# Mutating a nanobody against a bacterial STAS domain

The surface this nanobody covers on its target, a bacterial STAS domain-containing protein, is made of helices and neighbouring loops, with hydrophobic side chains set among polar and charged ones. Nothing here is tested in an assay: all structures and effects on binding are a model's predictions.

Target: MSHIERKDGVVTMKPGVDIVASQCVGLKKEFLEIINSGEKKISIDLSETEMIDSSGIGLLISIRNSLANNGGGEIELIHLSDDLRQLFKVMRLDNHFTIR

Starting nanobody: QVKLQESGGGLVQPGESLTLSCAVSVRLSTLLNIGWYRQAPGKQREMVASILLQVFPYYLDSVKGRFTVSRDNTKNTVKLQMNSLKPEDTAIYYCNAVTLRNGEPGDYWGQGTQVTVSS

Folding the sequences together gives this model.
């Protein structure tokens, strides 16, 4: 179940699901609503996300680009599991995202 | 299952140019990330340039403005145009491809091609 928290000028969105093709339409809608409401700093909490596929990676990139086009900062990814951190390193995604 | 073959390395003088080419055994659209690494003697391997999802380039800071990565989907090749070469660009250059199929990553490397920029 997705969850949104607003604190200190940052919107933290937790998808609560894997970021895979079947979830991308719904997640995109949620993120675009955040961006269109004028929020400039987005943190994505991956604590309940075990898996991401190429559709999910494309989604994260499109959200980053949409945020930048609306005058926002970078997208931050937080609370990745060790397995997901390893996967991001293998996929070379750490060059495209801020990962904490 | 993904085969990569580099070509175009050689010996050049400072300020000259080289084009590296990487032939890929599968359609480029099936790759998550593809690009170039280099390793100089006594140094760690470093990513030089890549293309994520066919459209998002990355460049190492020291090569920005001098190197350009590009793709040709018709020929299934990825190229690295290296301009204004310096002795510090001397290295073995490796083509690298990453796949993600059903959540399973694949990481593939070519044999490398030597680039030497004489001092």
């Amino acid at each position: 179940m997705s969850h949104i928290e607003r604190k200190d000028g940052v919107v933290t969105m937790k998808p609560g699901v894997d970021i895979v093709a079947s979830q991308c339409v719904g997640l995109k809608k949620e993120f675009l609503e955040i961006i269109n409401s004028g929020e400039k700093k987005i943190s994505i909490d991956l604590s309940e996300t075990e898996m991401i596929d190429s559709s999910g990676i494309g989604l994260l990139i499109s959200i980053r680009n949409s945020l930048a086009n609306n005058g926002g900062g970078e997208i931050e990814l937080i609370h990745l599991s060790d397995d997901l951190r390893q996967l991001f390193k293998v996929m070379r995604l750490d060059n495209h995202f801020t990962i904490r | 299952q993904v085969k990569l073959q580099e070509s175009g390395g050689g010996l050049v003088q400072p300020g000259e140019s080289l084009t590296l080419s990487c032939a890929v055994s599968v359609r480029l659209s099936t790759l998550l990330n593809i690009g170039w690494y280099r390793q100089a003697p006594g140094k760690q391997r470093e990513m030089v340039a890549s293309i994520l999802l066919q459209v998002f380039p990355y460049y190492l800071d020291s090569v920005k403005g001098r190197f350009t990565v590009s793709r040709d989907n018709t020929k299934n090749t990825v190229k690295l145009q290296m301009n204004s070469l310096k002795p510090e660009d001397t290295a073995i250059y490796y083509c690298n491809a990453v796949t993600l199929r059903n959540g399973e990553p694949g990481d593939y490397w070519g044999q490398g091609t030597q680039v030497t920029v004489s001092s």

Numbering runs sequentially along each chain, not by an antibody scheme. Mutations are always in the nanobody. Each trial is compared with the parent sequence, the best design so far, and its mutations are dropped unless stated otherwise.

## Trial 1: P57I

P57 in CDR2 only grazes target H96. What does isoleucine do in its place?

Result: Predicted binding is reduced. The isoleucine makes no lasting contact, and nanobody Y58 shifts from target N95 to R64 and H96. Nanobody N33 loses its hydrogen bond to target M91, and M47 leaves target R92. Proline's rigidity may help hold the loop in position.

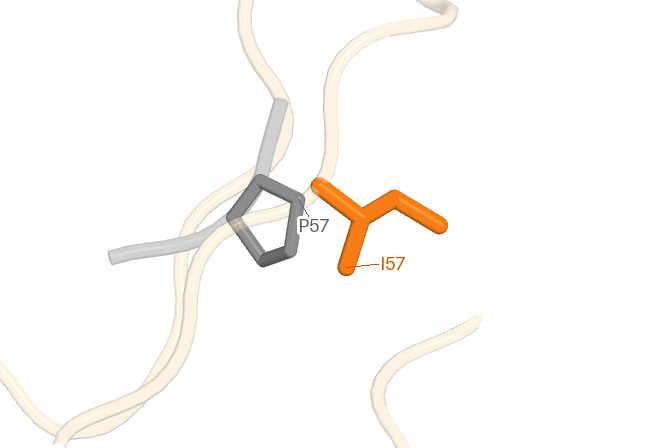
P57I, with no target residue near enough to draw; in close-ups the old side chain is gray, the new one orange and target residues blue. Dashes in these pictures mark polar contacts in a single prediction; the text follows the consensus of the predictions, so the two can differ.

## Trial 2: L52E

L52 in CDR2 rests against target I61, L93 and H96. How does glutamate fare here?

Result: The variant scores far below the parent sequence, and the model cannot place it reliably. Burying a charge among largely hydrophobic side chains is probably costly.

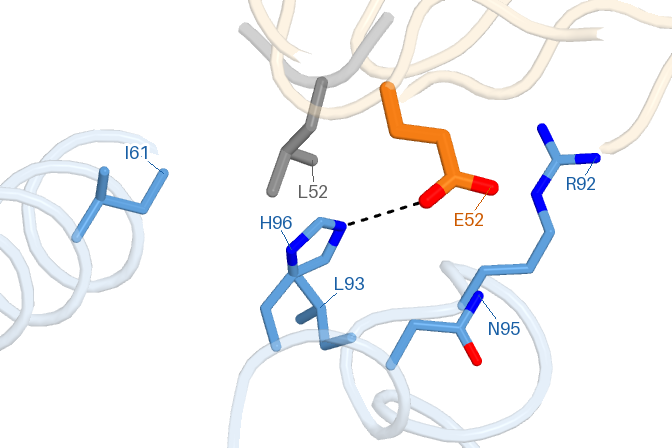
L52E with target I61, R92, L93, N95 and H96.

## Trial 3: N96Q and D107Y

In CDR3, N96 hydrogen-bonds to target R92 and D107 forms a salt bridge with it. What happens with glutamine and tyrosine, respectively?

Result: Predicted binding is greatly reduced, with no dependable docking. Tyrosine removes the arginine's countercharge, and the longer glutamine may misplace the hydrogen bond. Either could be responsible.

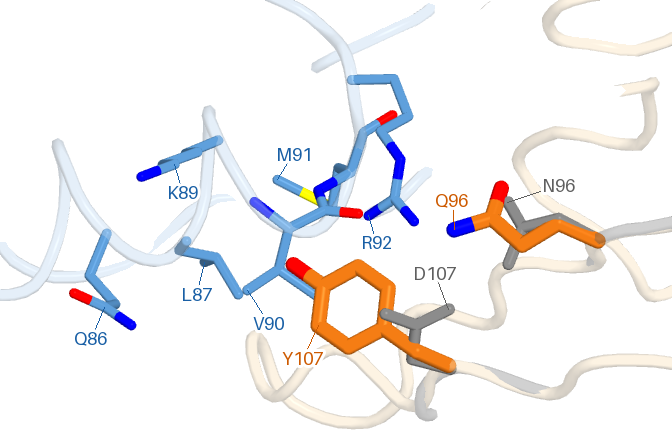
N96Q and D107Y, overlaid on the parent's pose, near target V90, M91 and R92.

## Trial 4: Y58N

Y58 in CDR2 lies against target N95. What follows from a change to asparagine?

Result: This variant falls far below the parent sequence, and its placement is uncertain. The small amide probably cannot replace the ring's broad packing surface.

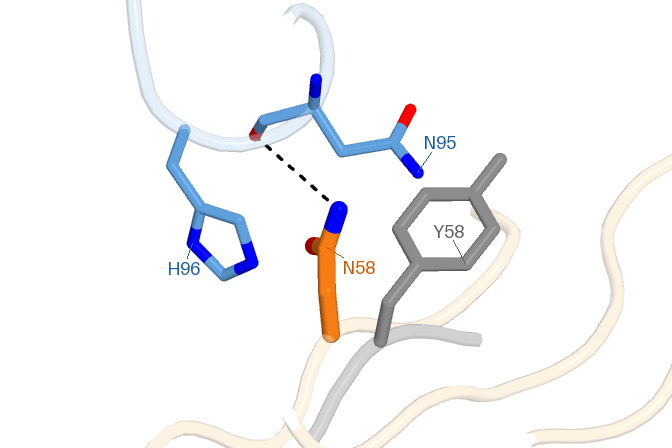
Y58N with target N95 and H96.

## Trial 5: L32I

L32 in CDR1 contacts target I57 and M91. Does its isomer, isoleucine, behave differently?

Result: Predicted binding is improved, and L32I joins the parent sequence. I32 keeps both contacts and also reaches target S54. Branching nearer the backbone may fit this mostly hydrophobic spot more closely.

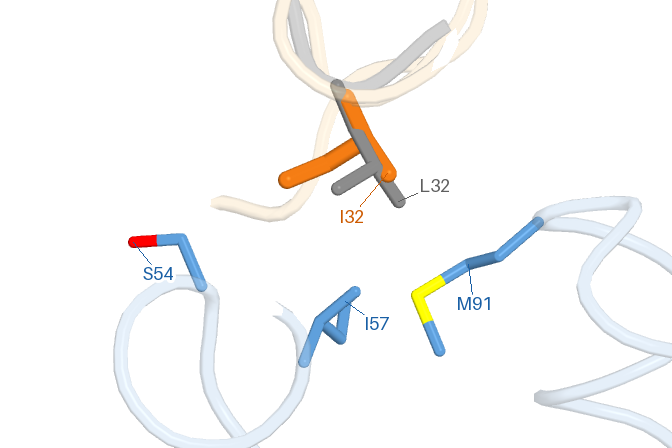
L32I with target S54, I57 and M91.

## Trial 6: N33V and L53Y

N33 in CDR1 hydrogen-bonds to the backbone of target M91 and touches R92, while L53 in CDR2 meets target I57. How do valine at 33 and tyrosine at 53 compare?

Result: The pair scores far below the parent sequence, with no reliable binding position. Valine's side chain cannot hydrogen-bond and tyrosine adds bulk, but this trial cannot separate the effects.

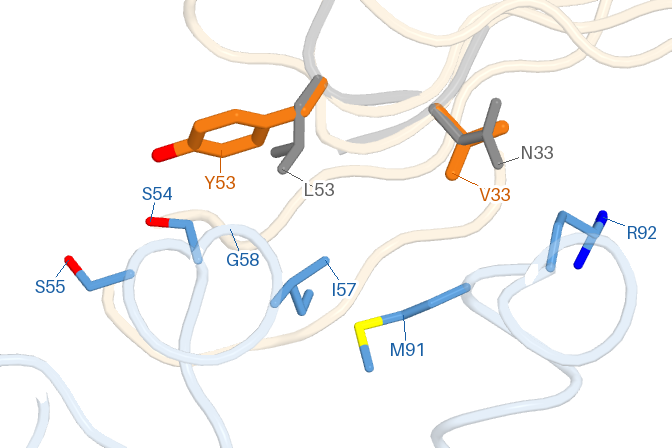
N33V and L53Y, overlaid on the parent's pose, near target I57, M91 and R92.

## Trial 7: L52V and L53Y

L52 now touches target I57, I61, L93 and H96, and L53 shares I57. What if the first shrinks to valine and the second grows to tyrosine?

Result: Predicted binding is sharply reduced, and the complex is not modelled with confidence. Valine might leave a gap, though the tyrosine could account for the whole loss.

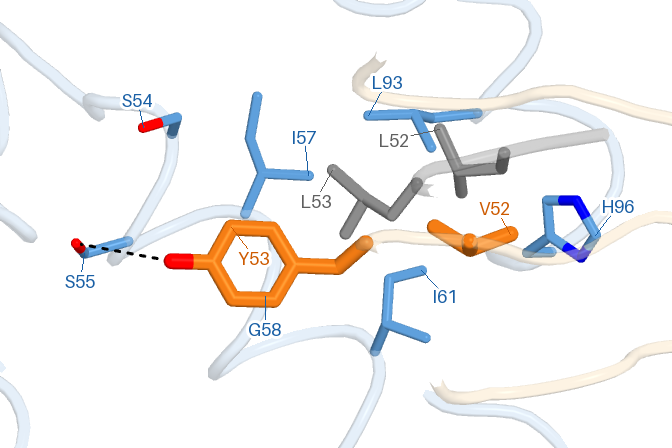
L52V and L53Y with target I57, I61, L93 and H96.

## Trial 8: N33V and Q54G

N33 engages target M91 and R92, whereas Q54 in CDR2 has no consistent partner. What comes of valine at 33 with glycine at 54?

Result: The variant scores far below the parent sequence. V33 only brushes target M91, G54 makes no lasting contact, and nanobody I32 loses target I57. The missing hydrogen bond plausibly unsettles CDR1, although glycine may contribute.

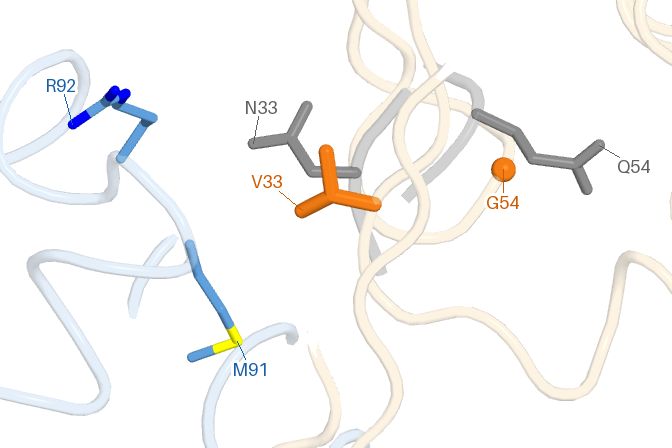
N33V and Q54G with target M91 and R92.

## Trial 9: L53G and Y58N

L53 covers target I57, and Y58 covers target N95. What is the effect of glycine and asparagine, respectively?

Result: A large reduction in predicted binding follows, and the docking is uncertain. Y58N does this alone in trial 4, so the effect of glycine is unknown.

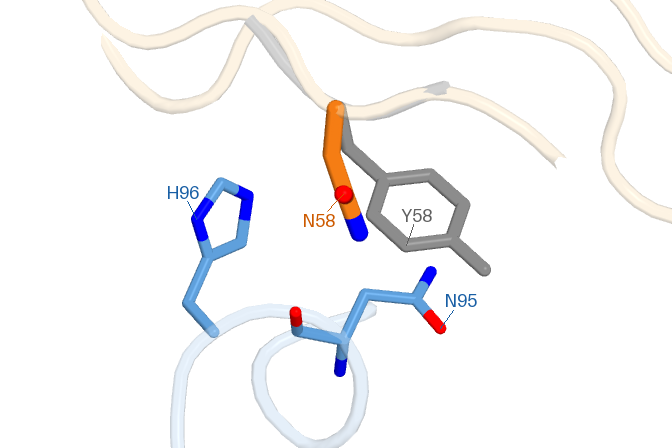
Y58N, overlaid on the parent's pose, with target N95 and H96.

## Trial 10: N33V and L52F

N33 bonds to target M91, and L52 sits among target I57, I61, L93 and H96. How does valine at 33 combine with phenylalanine at 52?

Result: The combination scores far below the parent sequence and cannot be placed reliably. The ring may crowd the leucine's space, but the removal of N33 clouds that reading.

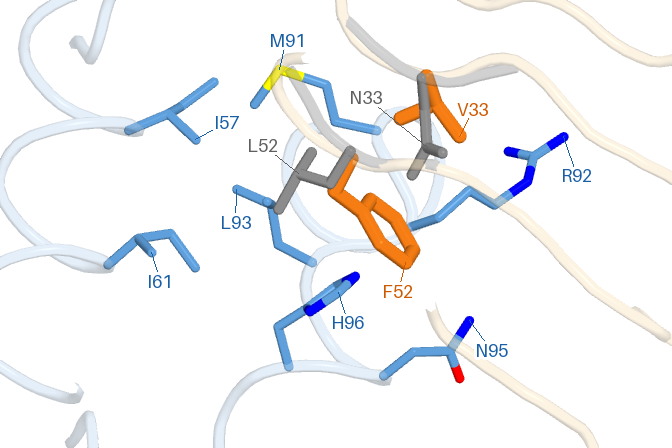
N33V and L52F, overlaid on the parent's pose, near target I61, M91, L93 and H96.

## Trial 11: L53Y

L53 leans on target I57. What does tyrosine do on its own?

Result: Predicted binding is greatly reduced, with no trustworthy placement. The ring is probably too bulky beside this target helix. This mutation could suffice to explain trials 6 and 7.

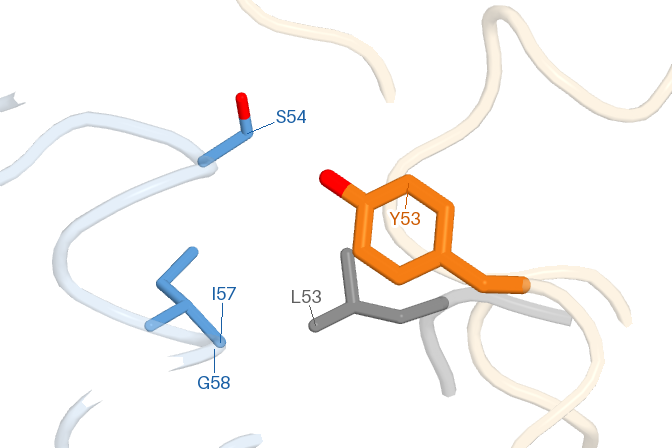
L53Y, overlaid on the parent's pose, with target S54, I57 and G58.

## Trial 12: Q54G and F56L

In CDR2, Q54 has no regular contact and F56 touches target I61. What changes with glycine at 54 and leucine at 56?

Result: Predicted binding is greatly improved, and both mutations enter the parent sequence. L56 contacts target I61, R64 and H96, and nanobody L53 now reaches I61 too. G54 still has no partner. Leucine may nestle better than the flat ring while glycine lets the loop adjust, but neither is tested alone.

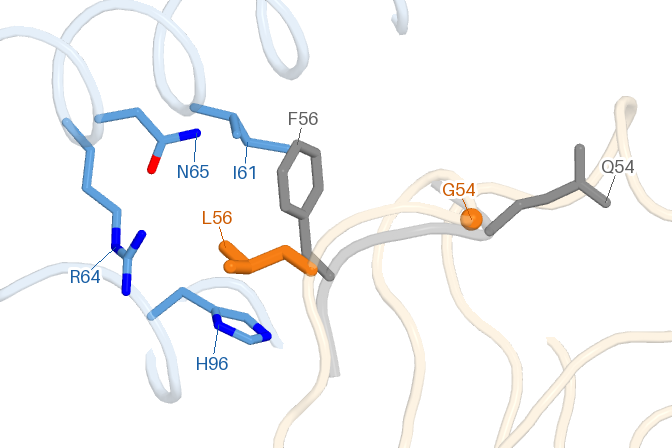
Q54G and F56L with target I61, R64, N65 and H96.

## Trial 13: N33V

N33 still hydrogen-bonds to the backbone of target M91. How does valine fare as the only mutation?

Result: It scores below the parent sequence. V33 rests against target R92, which apparently does not compensate for the lost hydrogen bond.

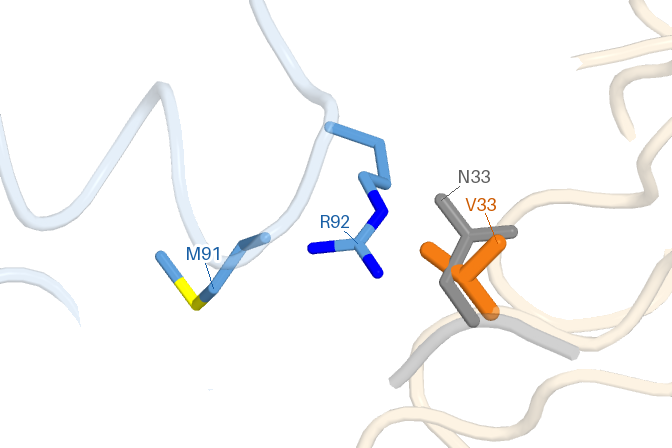
N33V with target M91 and R92.

## Trial 14: L52K and D107Y

L52 contacts target I57, I61, L93 and H96, and D107 pairs with target R92. What do lysine at 52 and tyrosine at 107 bring?

Result: Predicted binding is heavily reduced, leaving the arrangement in doubt. A charge in the hydrophobic patch and a broken salt bridge are both plausible causes.

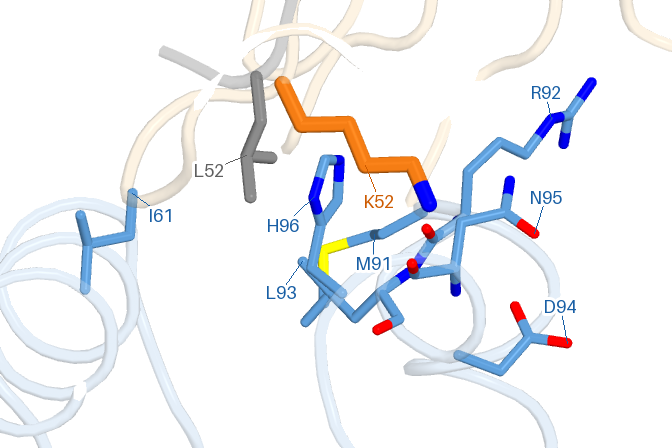
L52K, overlaid on the parent's pose, near target I61, L93 and H96.

## Trial 15: I32M

I32 touches target S54, I57 and M91. How does unbranched methionine compare?

Result: The variant scores far below the parent sequence. M32 meets the same residues, so the contacts do not explain the loss. Its flexibility or shape may matter.

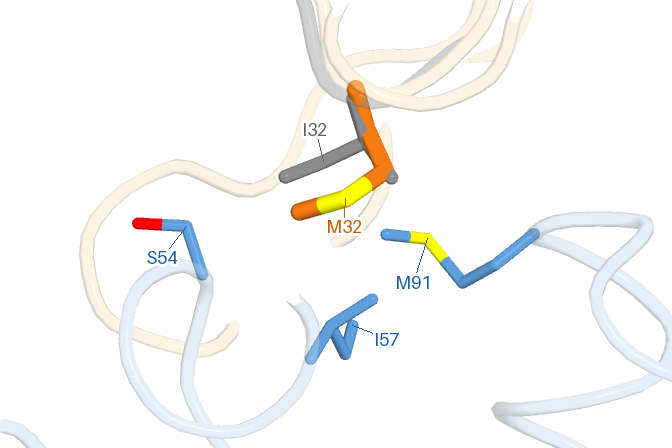
I32M with target S54, I57 and M91.

## Trial 16: P105S

P105 in CDR3 lies against target L87 and V90. What does serine do there?

Result: Predicted binding is reduced. S105 only skims those residues, although nanobody L100 gains contact with L87. Proline's nonpolar ring probably covers this hydrophobic pair better, and may stiffen the loop.

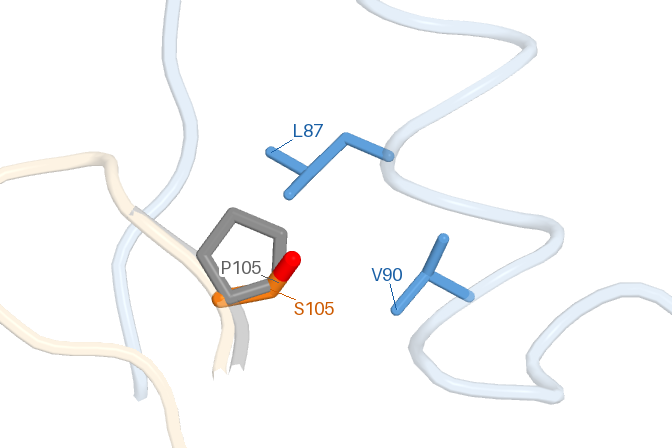
P105S with target L87 and V90.

## Trial 17: I32L

I32 contacts target S54, I57 and M91. What does a return to leucine do, now that CDR2 differs?

Result: Leucine scores below the parent sequence. It keeps target I57 and M91 but loses S54, mirroring trial 5. Since methionine reaches S54 and fares poorly, overall fit probably matters more than that contact.

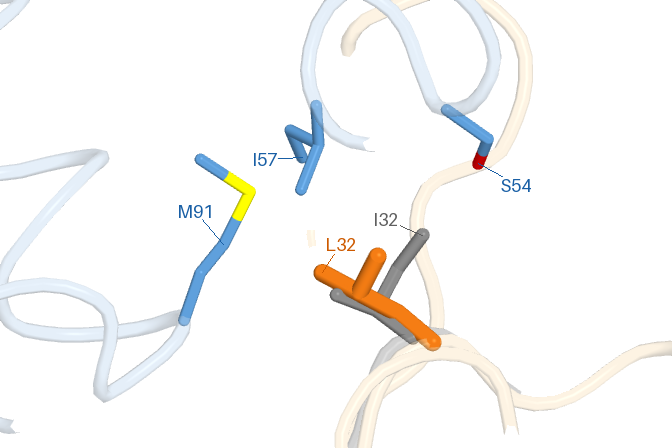
I32L with target S54, I57 and M91.

## Trial 18: I32M and L56M

I32 meets target S54, I57 and M91, and L56 meets target I61, R64 and H96. What happens with methionine at both?

Result: Predicted binding is much reduced. Both keep their partners, and M56 adds target F97. Nanobody L52 also reaches F97, and S50 and Y58 engage target H96, but nanobody N96 loses its hydrogen bond to R92. I32M alone causes a large loss, so L56M cannot be judged.

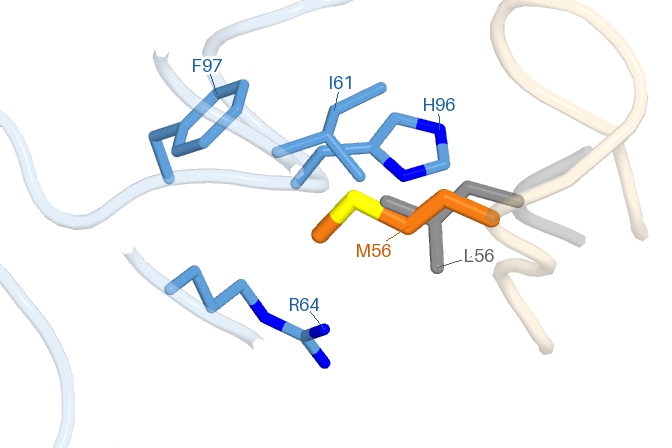
L56M with target I61, R64, H96 and F97.

## Trial 19: L31F and I32Q

In CDR1, L31 has no persistent contact, while I32 touches target S54, I57 and M91. How do phenylalanine at 31 and glutamine at 32 perform?

Result: Together they score far below the parent sequence. F31 finds no partner, and Q32 keeps only target M91. Nanobody L52 loses target I57, and L100 replaces P105 on target L87. A polar amide probably suits this spot poorly, though L31F may share the blame.

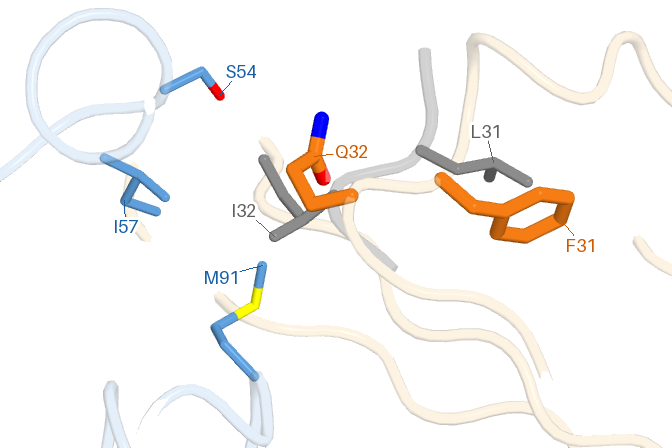
L31F and I32Q with target S54, I57 and M91.

## The final design

The best design comes from trial 12 and carries L32I, Q54G and F56L. Its interface is modelled with confidence, and its predicted binding is greatly improved over the start.

Final nanobody: QVKLQESGGGLVQPGESLTLSCAVSVRLSTLINIGWYRQAPGKQREMVASILLGVLPYYLDSVKGRFTVSRDNTKNTVKLQMNSLKPEDTAIYYCNAVTLRNGEPGDYWGQGTQVTVSS

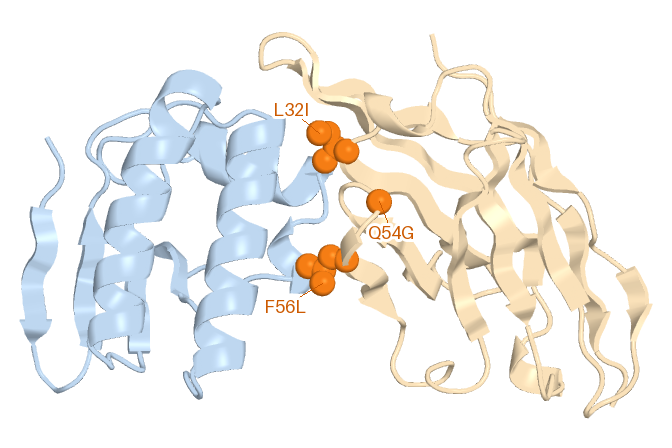
The final complex, with the target pale blue, the nanobody pale orange and side chains that differ from the start as orange spheres.

## What does this target want from a binder?

The predictions favor aliphatic side chains of the right shape over target I57, I61, M91 and L93. That means isoleucine at nanobody position 32 and leucines at 52 and 53. Leucine at 56, reaching target R64 and H96, is favored together with glycine at 54. Nanobody Y58 covers target N95, P105 covers L87 and V90, and P57 probably supports CDR2.

They also favor keeping the polar links: nanobody N33 to the backbone of target M91, and N96 and D107 to target R92, though those two are only ever changed alongside another mutation. Nanobody Y37 and M47 also meet R92, and V98 and L100 cover M91, but none of these is varied.

The changes to avoid, by these predictions, are a charge at 52, tyrosine at 53, methionine or leucine at 32, valine at 33, asparagine at 58, isoleucine at 57 and serine at 105. Keeping or adding contacts does not by itself improve predicted binding.